Side-chain requirements of an antibody Fv modelled against a DUF1488 family protein

The starting design was an antibody Fv that sat with its CDR-H3 loop paired, backbone to backbone, along a strand of a DUF1488 family protein from Alphaproteobacteria. The other heavy-chain loops covered nearby strands, while CDR-L1 rested against a helix. All structures and binding effects described here were computed, and none was measured.

Target sequence: MHDDAPNIVYSGESQSFVVDGYRFDIQIYRGEDEAEWLLEVVDSAGASHVWEDRFRSDKDARHAALNALEDVGAEAFMRGDEQGDVVPFHK

Starting design: VH: QVQLVQSGAEVKKPGASVKVSCKASGYTLFPLGIHWVRQAPGQGLEWMGYINLFSDDAKYHQNFKDRVTMTRDTSISTAYMELSRLRSDDTAVYYCARFVIDPEKAPIYAYWGQGTTVTVSS VL: DIVMSQSPSSLSASVGDRVTITCKSSQSLYSGYYKKNALAWYQQKPGKSPKLLIYWASSLKSGVPDRFSGSGSGTDFTLTISSLQPEDFATYYCQQLYRSITFGQGTKLEIK

This is the structural model for those sequences.
């Protein structure tokens, strides 16, 4: 019964960030027919931190992720990659 | 709600490869990350690695990185784990899983596939 | 990797007994953002996938009987079953979600 999966659109605001030496993947995406963005932050354990509320603006979603990481540091979000490599990217 | 449905059991000879599929289905959220965990008979759970379904980035545990490849097909919400150069001690049940934390309410969700038995013999 | 050490490896008990299983991590599992320890407990029966019982060390998953409880912080954690039932005979695993997911080696709980 699970037929076609909707196409997923990644925002160009998606990015890997380093906080206190740990890498986190900020992923901002939506279904192609949806107006609002989902925010997911993936830590180094591969656990997904998924915000329940959607965002009308992908820039606002990115700010929400950065604010959470900045306010309490990497240990607040659990640790990311210890190497601390920063790889800003867009799709 | 998210469901993870895996491909069927496999019997392989040493030296062969096996590719296990894990199809994610669910109405509200797509799983963006799939973990692979195996369990040899009578043994504990052993994390193998993780793949992001949309970026195609994978991270492998050191013990498997030379033999495992994790891939995906986002058009059908399916992750794959391929293990090559099979040995008899690769006989195990292979699970896919997704672990989600809700930052607003703080519950953790764990979604597990039903498991795929891989037997490597003779 | 964060090493998770479970004790005991196996245990025989009778229906009605109180059972305690311990799990020790090689480093603290405390999350400053969540203000909780990233430690989960799973139950697994033969031929079945693991079933989440407890998350954040002490939070009981919806639908899990309240005879199950979890406690501990930092590196030392405990799962307690206050009065064993026949359906509780299974293998139990602790899991850390703090960094690079790892599992304890398991505790097999058998009927005496």
């Amino acid at each position: 019964m699970h037929d076609d999966a909707p196409n997923i659109v990644y925002s160009g605001e998606s990015q890997s960030f380093v906080v206190d030496g740990y890498r986190f993947d900020i992923q901002i995406y939506r279904g192609e027919d949806e107006a609002e963005w989902l925010l997911e932050v993936v830590d180094s354990a591969g656990a997904s931190h998924v915000w329940e509320d959607r965002f009308r603006s992908d820039k606002d979603a990115r700010h929400a992720a950065l604010n959470a990481l900045e306010d309490v540091g990497a240990e607040a979000f659990m640790r990311g990659d210890e190497q601390g490599d920063v790889v800003p990217f867009h799709k | 709600q998210v469901q993870l449905v895996q491909s069927g059991a496999e019997v392989k000879k040493p030296g062969a490869s096996v590719k296990v599929s894990c199809k994610a289905s669910g109405y509200t959220l797509f799983p963006l990350g799939i973990h692979w965990v195996r369990q040899a008979p009578g043994q504990g759970l052993e994390w193998m690695g993780y793949i992001n379904l949309f970026s195609d980035d994978a991270k492998y545990h050191q013990n498997f990185k030379d033999r495992v490849t994790m891939t995906r097909d986002t058009s059908i919400s399916t992750a794959y784990m391929e293990l090559s150069r099979l040995r008899s001690d690769d006989t195990a049940v292979y699970y896919c899983a997704r672990f989600v934390i809700d930052p607003e309410k703080a519950p953790i969700y764990a979604y597990w596939g039903q498991g795929t038995t891989v037997t490597v013999s003779s | 990797d964060i090493v998770m050490s479970q004790s005991p490896s196996s245990l025989s008990a009778s229906v009605g007994d109180r059972v305690t299983i311990t799990c020790k991590s090689s480093q603290s599992l405390y999350s400053g953002y969540y203000k909780k320890n990233a430690l989960a407990w799973y139950q697994q029966k033969p031929g079945k996938s693991p079933k989440l019982l407890i998350y954040w060390a002490s939070s009981l998953k919806s639908g899990v009987p309240d005879r199950f409880s979890g406690s501990g912080s930092g590196t030392d954690f405990t799962l307690t079953i206050s009065s064993l039932q026949p359906e509780d005979f299974a293998t139990y695993y602790c899991q850390q979600l703090y960094r690079s997911i790892t599992f304890g080696q398991g505790t097999k709980l058998e009927i005496k």

Numbering is sequential along each chain. Binder residues carry H: (heavy) or L: (light), and target residues have no prefix. At the centre of the interface, H:I101 made backbone hydrogen bonds with S48 and V50, and H:R98 formed a salt bridge with E40. Each variant was built on and compared with the best design so far, called the working design.

The first variant, H:L32->Q/L:Y33->I, replaced a leucine lying against Y29 and E40 and a tyrosine covering A68, V72 and F77. Applied to this binder, the pair was predicted to yield looser binding and was dropped. No reliable pose emerged, so lost nonpolar packing is only a possible explanation.

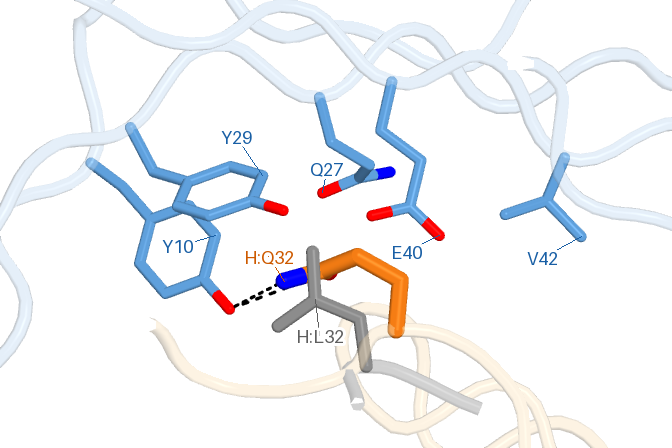
H:L32->Q, with the old side chain gray, the new one orange and target residues, including Y29 and E40, blue. Each close-up shows one of several predicted models, with close polar atoms joined by dashes; the text goes by what most predictions agree on, which may be fewer bonds.

H:L29->F/H:G33->V/L:L97->M changed a leucine resting on L38 and V50, a CDR-H1 glycine without steady contact, and a leucine grazing D43, A45 and M78. In this variant, predicted recognition of the target was far better, and it became the working design. The pose shifted and H:V33 settled against V42, whereas H:F29 made only light contact and L:M97 none that persisted. Valine may have filled a hydrophobic gap, although its contribution was not isolated.

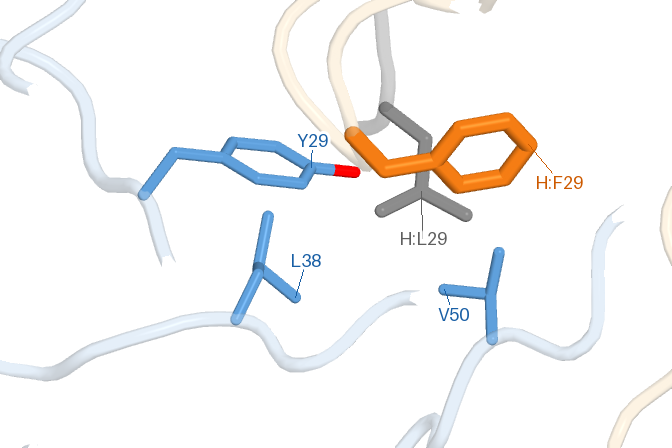
H:L29->F beside Y29, L38 and V50.

H:Y50->L/L:Y98->R altered a CDR-H2 tyrosine over A45 and G46 and a CDR-L3 tyrosine just reaching R79. Given these substitutions, the variant was expected to fall short of the working design in binding. The arginine hydrogen-bonded to the backbone of R79 and G80, but the leucine retained only G46. The new bonds perhaps failed to offset reduced packing.

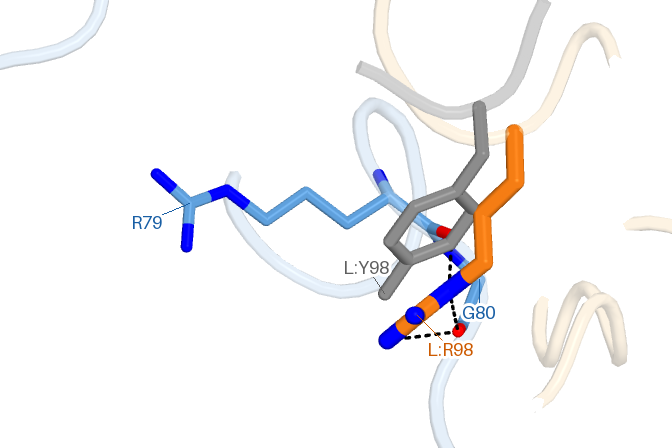
L:Y98->R beside R79 and G80.

H:G26->E/H:Y50->W/L:A38->G enlarged the ring over A45 and G46 and changed two residues lacking steady contacts. Engagement with the target likely remained steady, and the variant was not adopted. Tryptophan preserved the packing and bonded to the A45 backbone, while H:H35 lost its bond to G46, possibly an even trade.

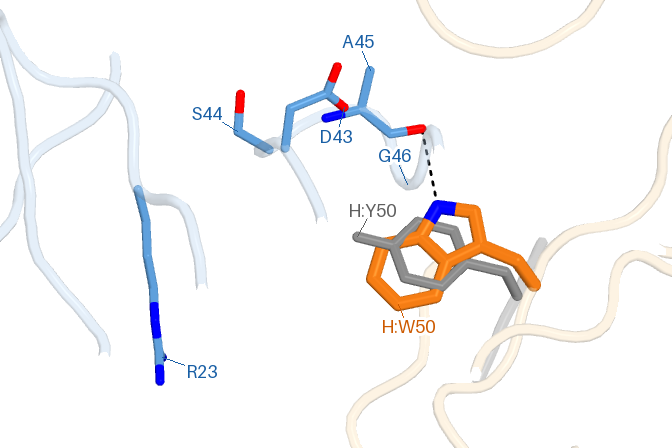
H:Y50->W near S44, A45 and G46.

H:N52->S/H:I101->L shortened an asparagine hydrogen-bonded to D25 and Q27 and replaced the isoleucine paired with S48 and V50. Carrying both, the binder was predicted to be far weaker than the working design and could not be placed reliably. Serine may have been too short to reach its partners, and leucine favors strand geometry less than β-branched isoleucine does.

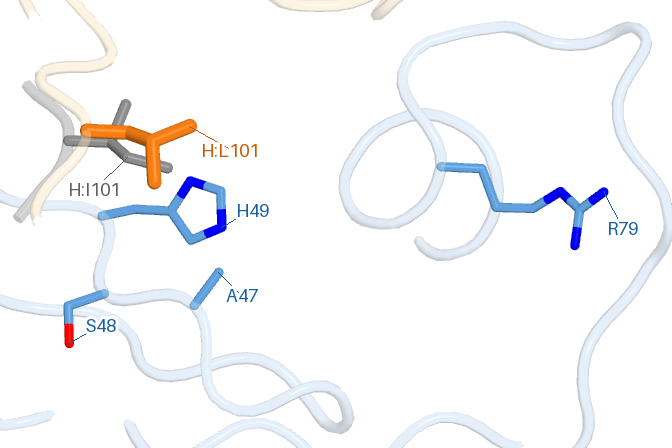
H:I101->L near A47, S48, H49 and R79.

H:F54->M/H:K59->N, both in CDR-H2, removed a ring lying on Y10, S14 and Q27 and a positive charge near R23. The pair yielded a modelled binder equivalent to the working design, which was retained. Methionine still met Y10 and Q27, and asparagine brushed S44. A flexible hydrophobic side chain apparently covered for the ring, perhaps helped by reduced repulsion from R23.

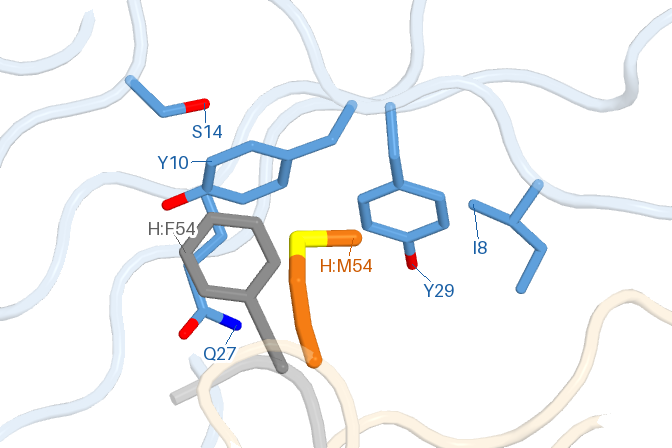
H:F54->M with Y10, S14 and Q27.

H:T28->L/H:I101->R/L:Y98->P changed a threonine whose backbone bonded to R54, the strand-pairing isoleucine, and the tyrosine grazing R79. Computed recognition of the target was far poorer. H:R101 kept the backbone pairing and leaned on H49, but the pose moved and H:H35 lost its bond to G46. A long, charged side chain may have fitted poorly here, though proline could also have distorted CDR-L3.

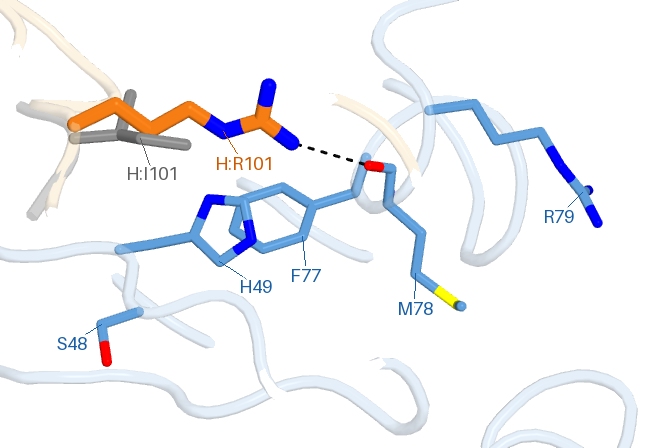
H:I101->R among S48, H49, M78 and R79.

H:Y50->N/H:I101->E/L:S31->N replaced the ring over A45 and G46, the same isoleucine, and a serine in slight contact with A76. The variant was expected to fall far short of the working design in binding. Without a dependable pose, no contacts could explain this, although exchanging two largely nonpolar interface residues for polar ones was a plausible cause.

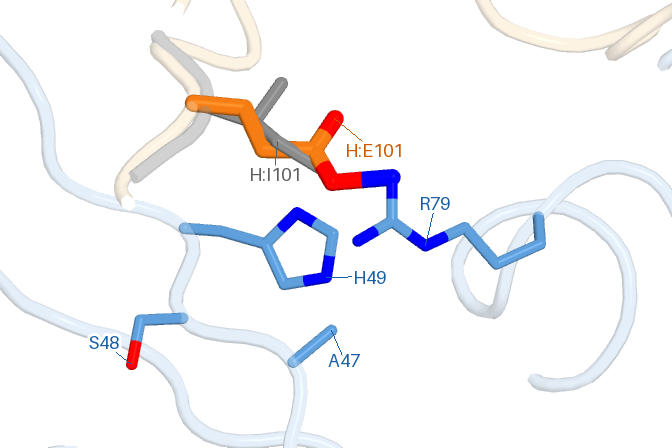
H:I101->E near A47, S48, H49 and R79.

H:Y109->K/L:R99->S removed a tyrosine hydrogen-bonded to E52 and an arginine that lay along G80 and D81, bonding to the G80 backbone. Predicted engagement held steady, and the working design stood. Lysine found no lasting partner and serine only skimmed A45 and R79, but a salt bridge gained between H:K105 and E52 may have compensated.

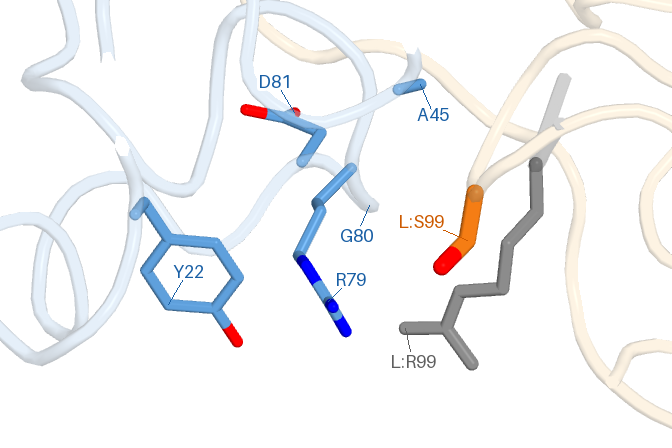
L:R99->S with A45, R79, G80 and D81.

H:V100->Y/H:I101->N/L:Y33->M altered a valine against V50, its strand-pairing neighbor, and the tyrosine on V72 and F77. With these substitutions, the binder was predicted to be weaker than the working design. The new residues kept those contacts, and H:Y100 also reached S48, but H:P103 slipped off V50 and H:H35 lost its bond to G46. Removing consecutive β-branched residues may have unsettled CDR-H3.

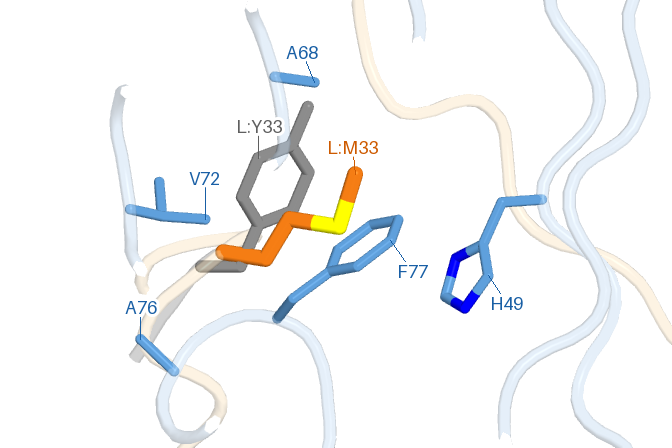
L:Y33->M facing A68, V72 and F77.

H:P103->V/L:R99->S replaced a CDR-H3 proline against H49, V50 and W51, together with the arginine along G80 and D81. The pair yielded a tighter predicted binder and was carried forward. Valine preserved the packing and added a backbone hydrogen bond with V50, and H:E104 gained bonds to the backbone of E52 and D53. The serine made only glancing contacts. Valine, which has the amide hydrogen that proline lacks, probably helped by extending the strand pairing, although it was never tried alone.

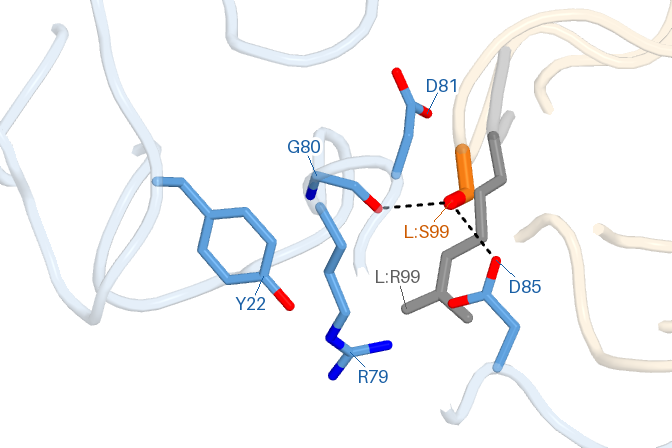
L:R99->S near R79, G80 and D81.

H:D57->T/H:D102->N/L:S100->D changed an aspartate bridged to R23 but close to D25, another aspartate near E52, and a serine brushing A45 and D81. Modelled recognition was better, and this variant became the working design. H:N102 hydrogen-bonded to E52, while H:T57 only grazed R23 and L:D100 skimmed S44 and A45. Relief of repulsion from the target's acidic residues plausibly outweighed the lost salt bridge.

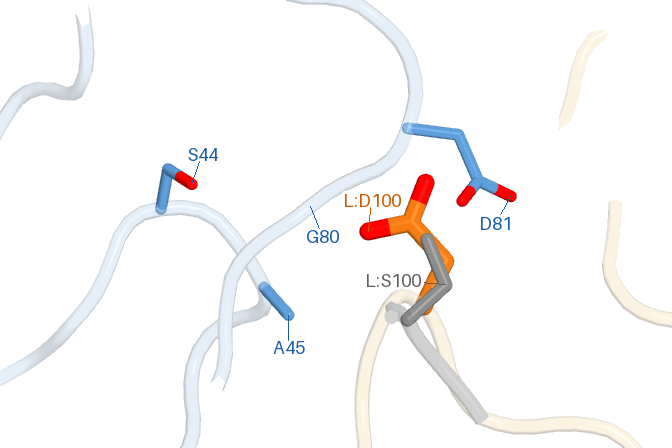
L:S100->D with S44, A45, G80 and D81.

H:L32->H/H:S55->T/L:Y98->L replaced the leucine on Y29 and E40, a serine just reaching D25, and a tyrosine now resting on M78. Given these changes, the variant was expected to equal the working design in binding, and it was not kept. Histidine lay against Y10 and Y29 and bonded to Q27 and E40, and threonine met D25. The loss of M78 contact at L:L98 may have cancelled these gains.

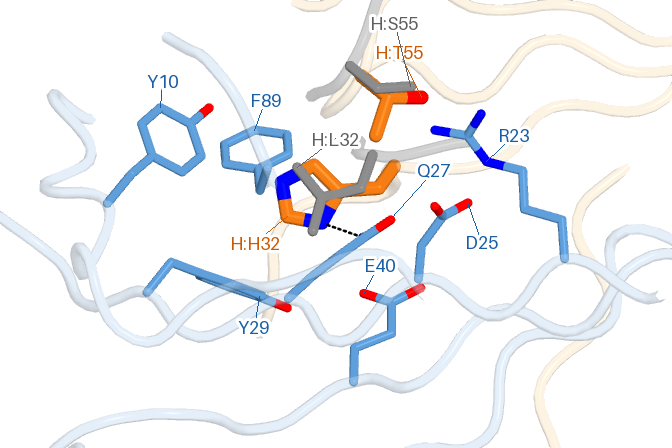
H:L32->H/H:S55->T with Y10, D25, Q27, Y29 and E40.

H:E104->Q/L:Y33->F neutralized a glutamate that lay on W51 and bonded to the backbone of E52 and D53, close to their charges. It also removed the hydroxyl from the ring on A68, V72 and F77. Engagement was predicted to fade. Phenylalanine kept its packing, and glutamine kept the backbone bonds while adding a bond to D53, so the contacts did not explain the decline.

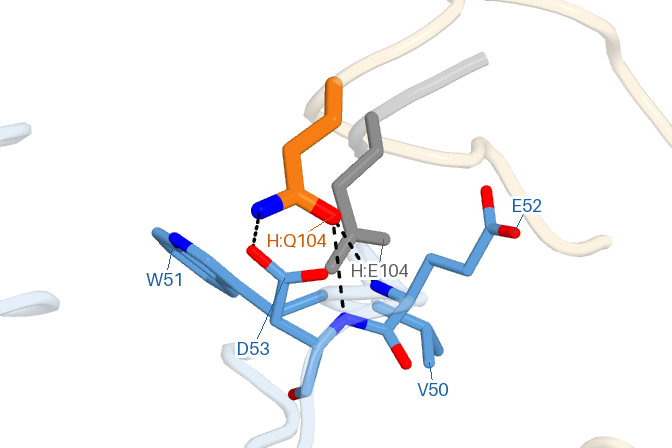
H:E104->Q beside W51, E52 and D53.

H:L32->H/L:Y33->F/L:Y98->L revisited the residues lying on Y29 and E40, the helix, and M78, respectively. Carrying these, the binder was probably no different from the working design in predicted strength, and it was set aside. Histidine met Y10 and Y29 without hydrogen bonds, phenylalanine held the helix, and leucine touched M78 and R79. This apparent tolerance of phenylalanine suggested that H:E104->Q had caused the preceding decline.

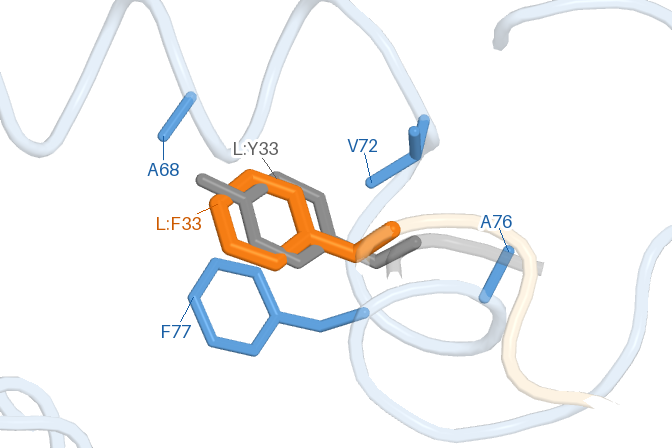
L:Y33->F facing A68, V72, A76 and F77.

The best design overall thus carried H:L29->F/H:G33->V/H:D57->T/H:D102->N/H:P103->V/L:L97->M/L:R99->S/L:S100->D. It was predicted to bind far better than the starting design, through a confidently modelled interface.

Final design: VH: QVQLVQSGAEVKKPGASVKVSCKASGYTFFPLVIHWVRQAPGQGLEWMGYINLFSDTAKYHQNFKDRVTMTRDTSISTAYMELSRLRSDDTAVYYCARFVINVEKAPIYAYWGQGTTVTVSS VL: DIVMSQSPSSLSASVGDRVTITCKSSQSLYSGYYKKNALAWYQQKPGKSPKLLIYWASSLKSGVPDRFSGSGSGTDFTLTISSLQPEDFATYYCQQMYSDITFGQGTKLEIK

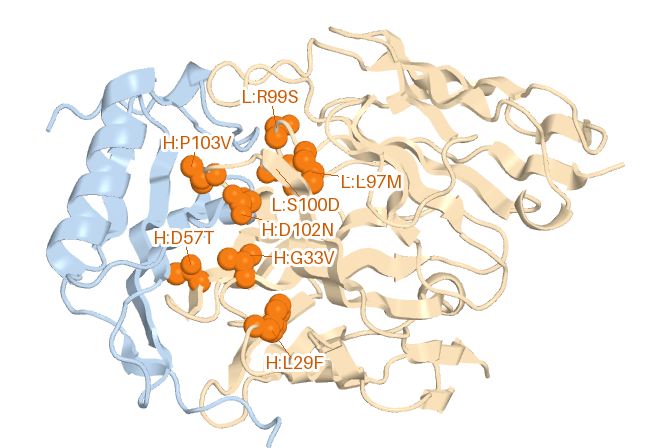
The final complex, with the target pale blue, the binder pale orange and side chains that differ from the start as orange spheres.

The predictions favored a CDR-H3 paired with the target strand at S48 and V50, using β-branched residues at H:V100, H:I101 and H:V103. Around it, they favored H:R98 opposite E40, neutral H:N102 and positive H:K105 beside E52, and retention of H:E104 despite its acidic neighbors. The flanks were carried by a small hydrophobic H:V33 on V42, the H:N52 amide at D25 and Q27, and aromatic rings at H:Y50, over A45 and G46, and L:Y33, on the helix. H:F54 and L:R99 appeared more replaceable. Because substitutions always came in groups, these preferences remain inferences. The clearest changes to avoid were replacing H:I101 and putting nonaromatic residues in place of H:Y50 or L:Y33, since every variant that did so was predicted to bind more weakly.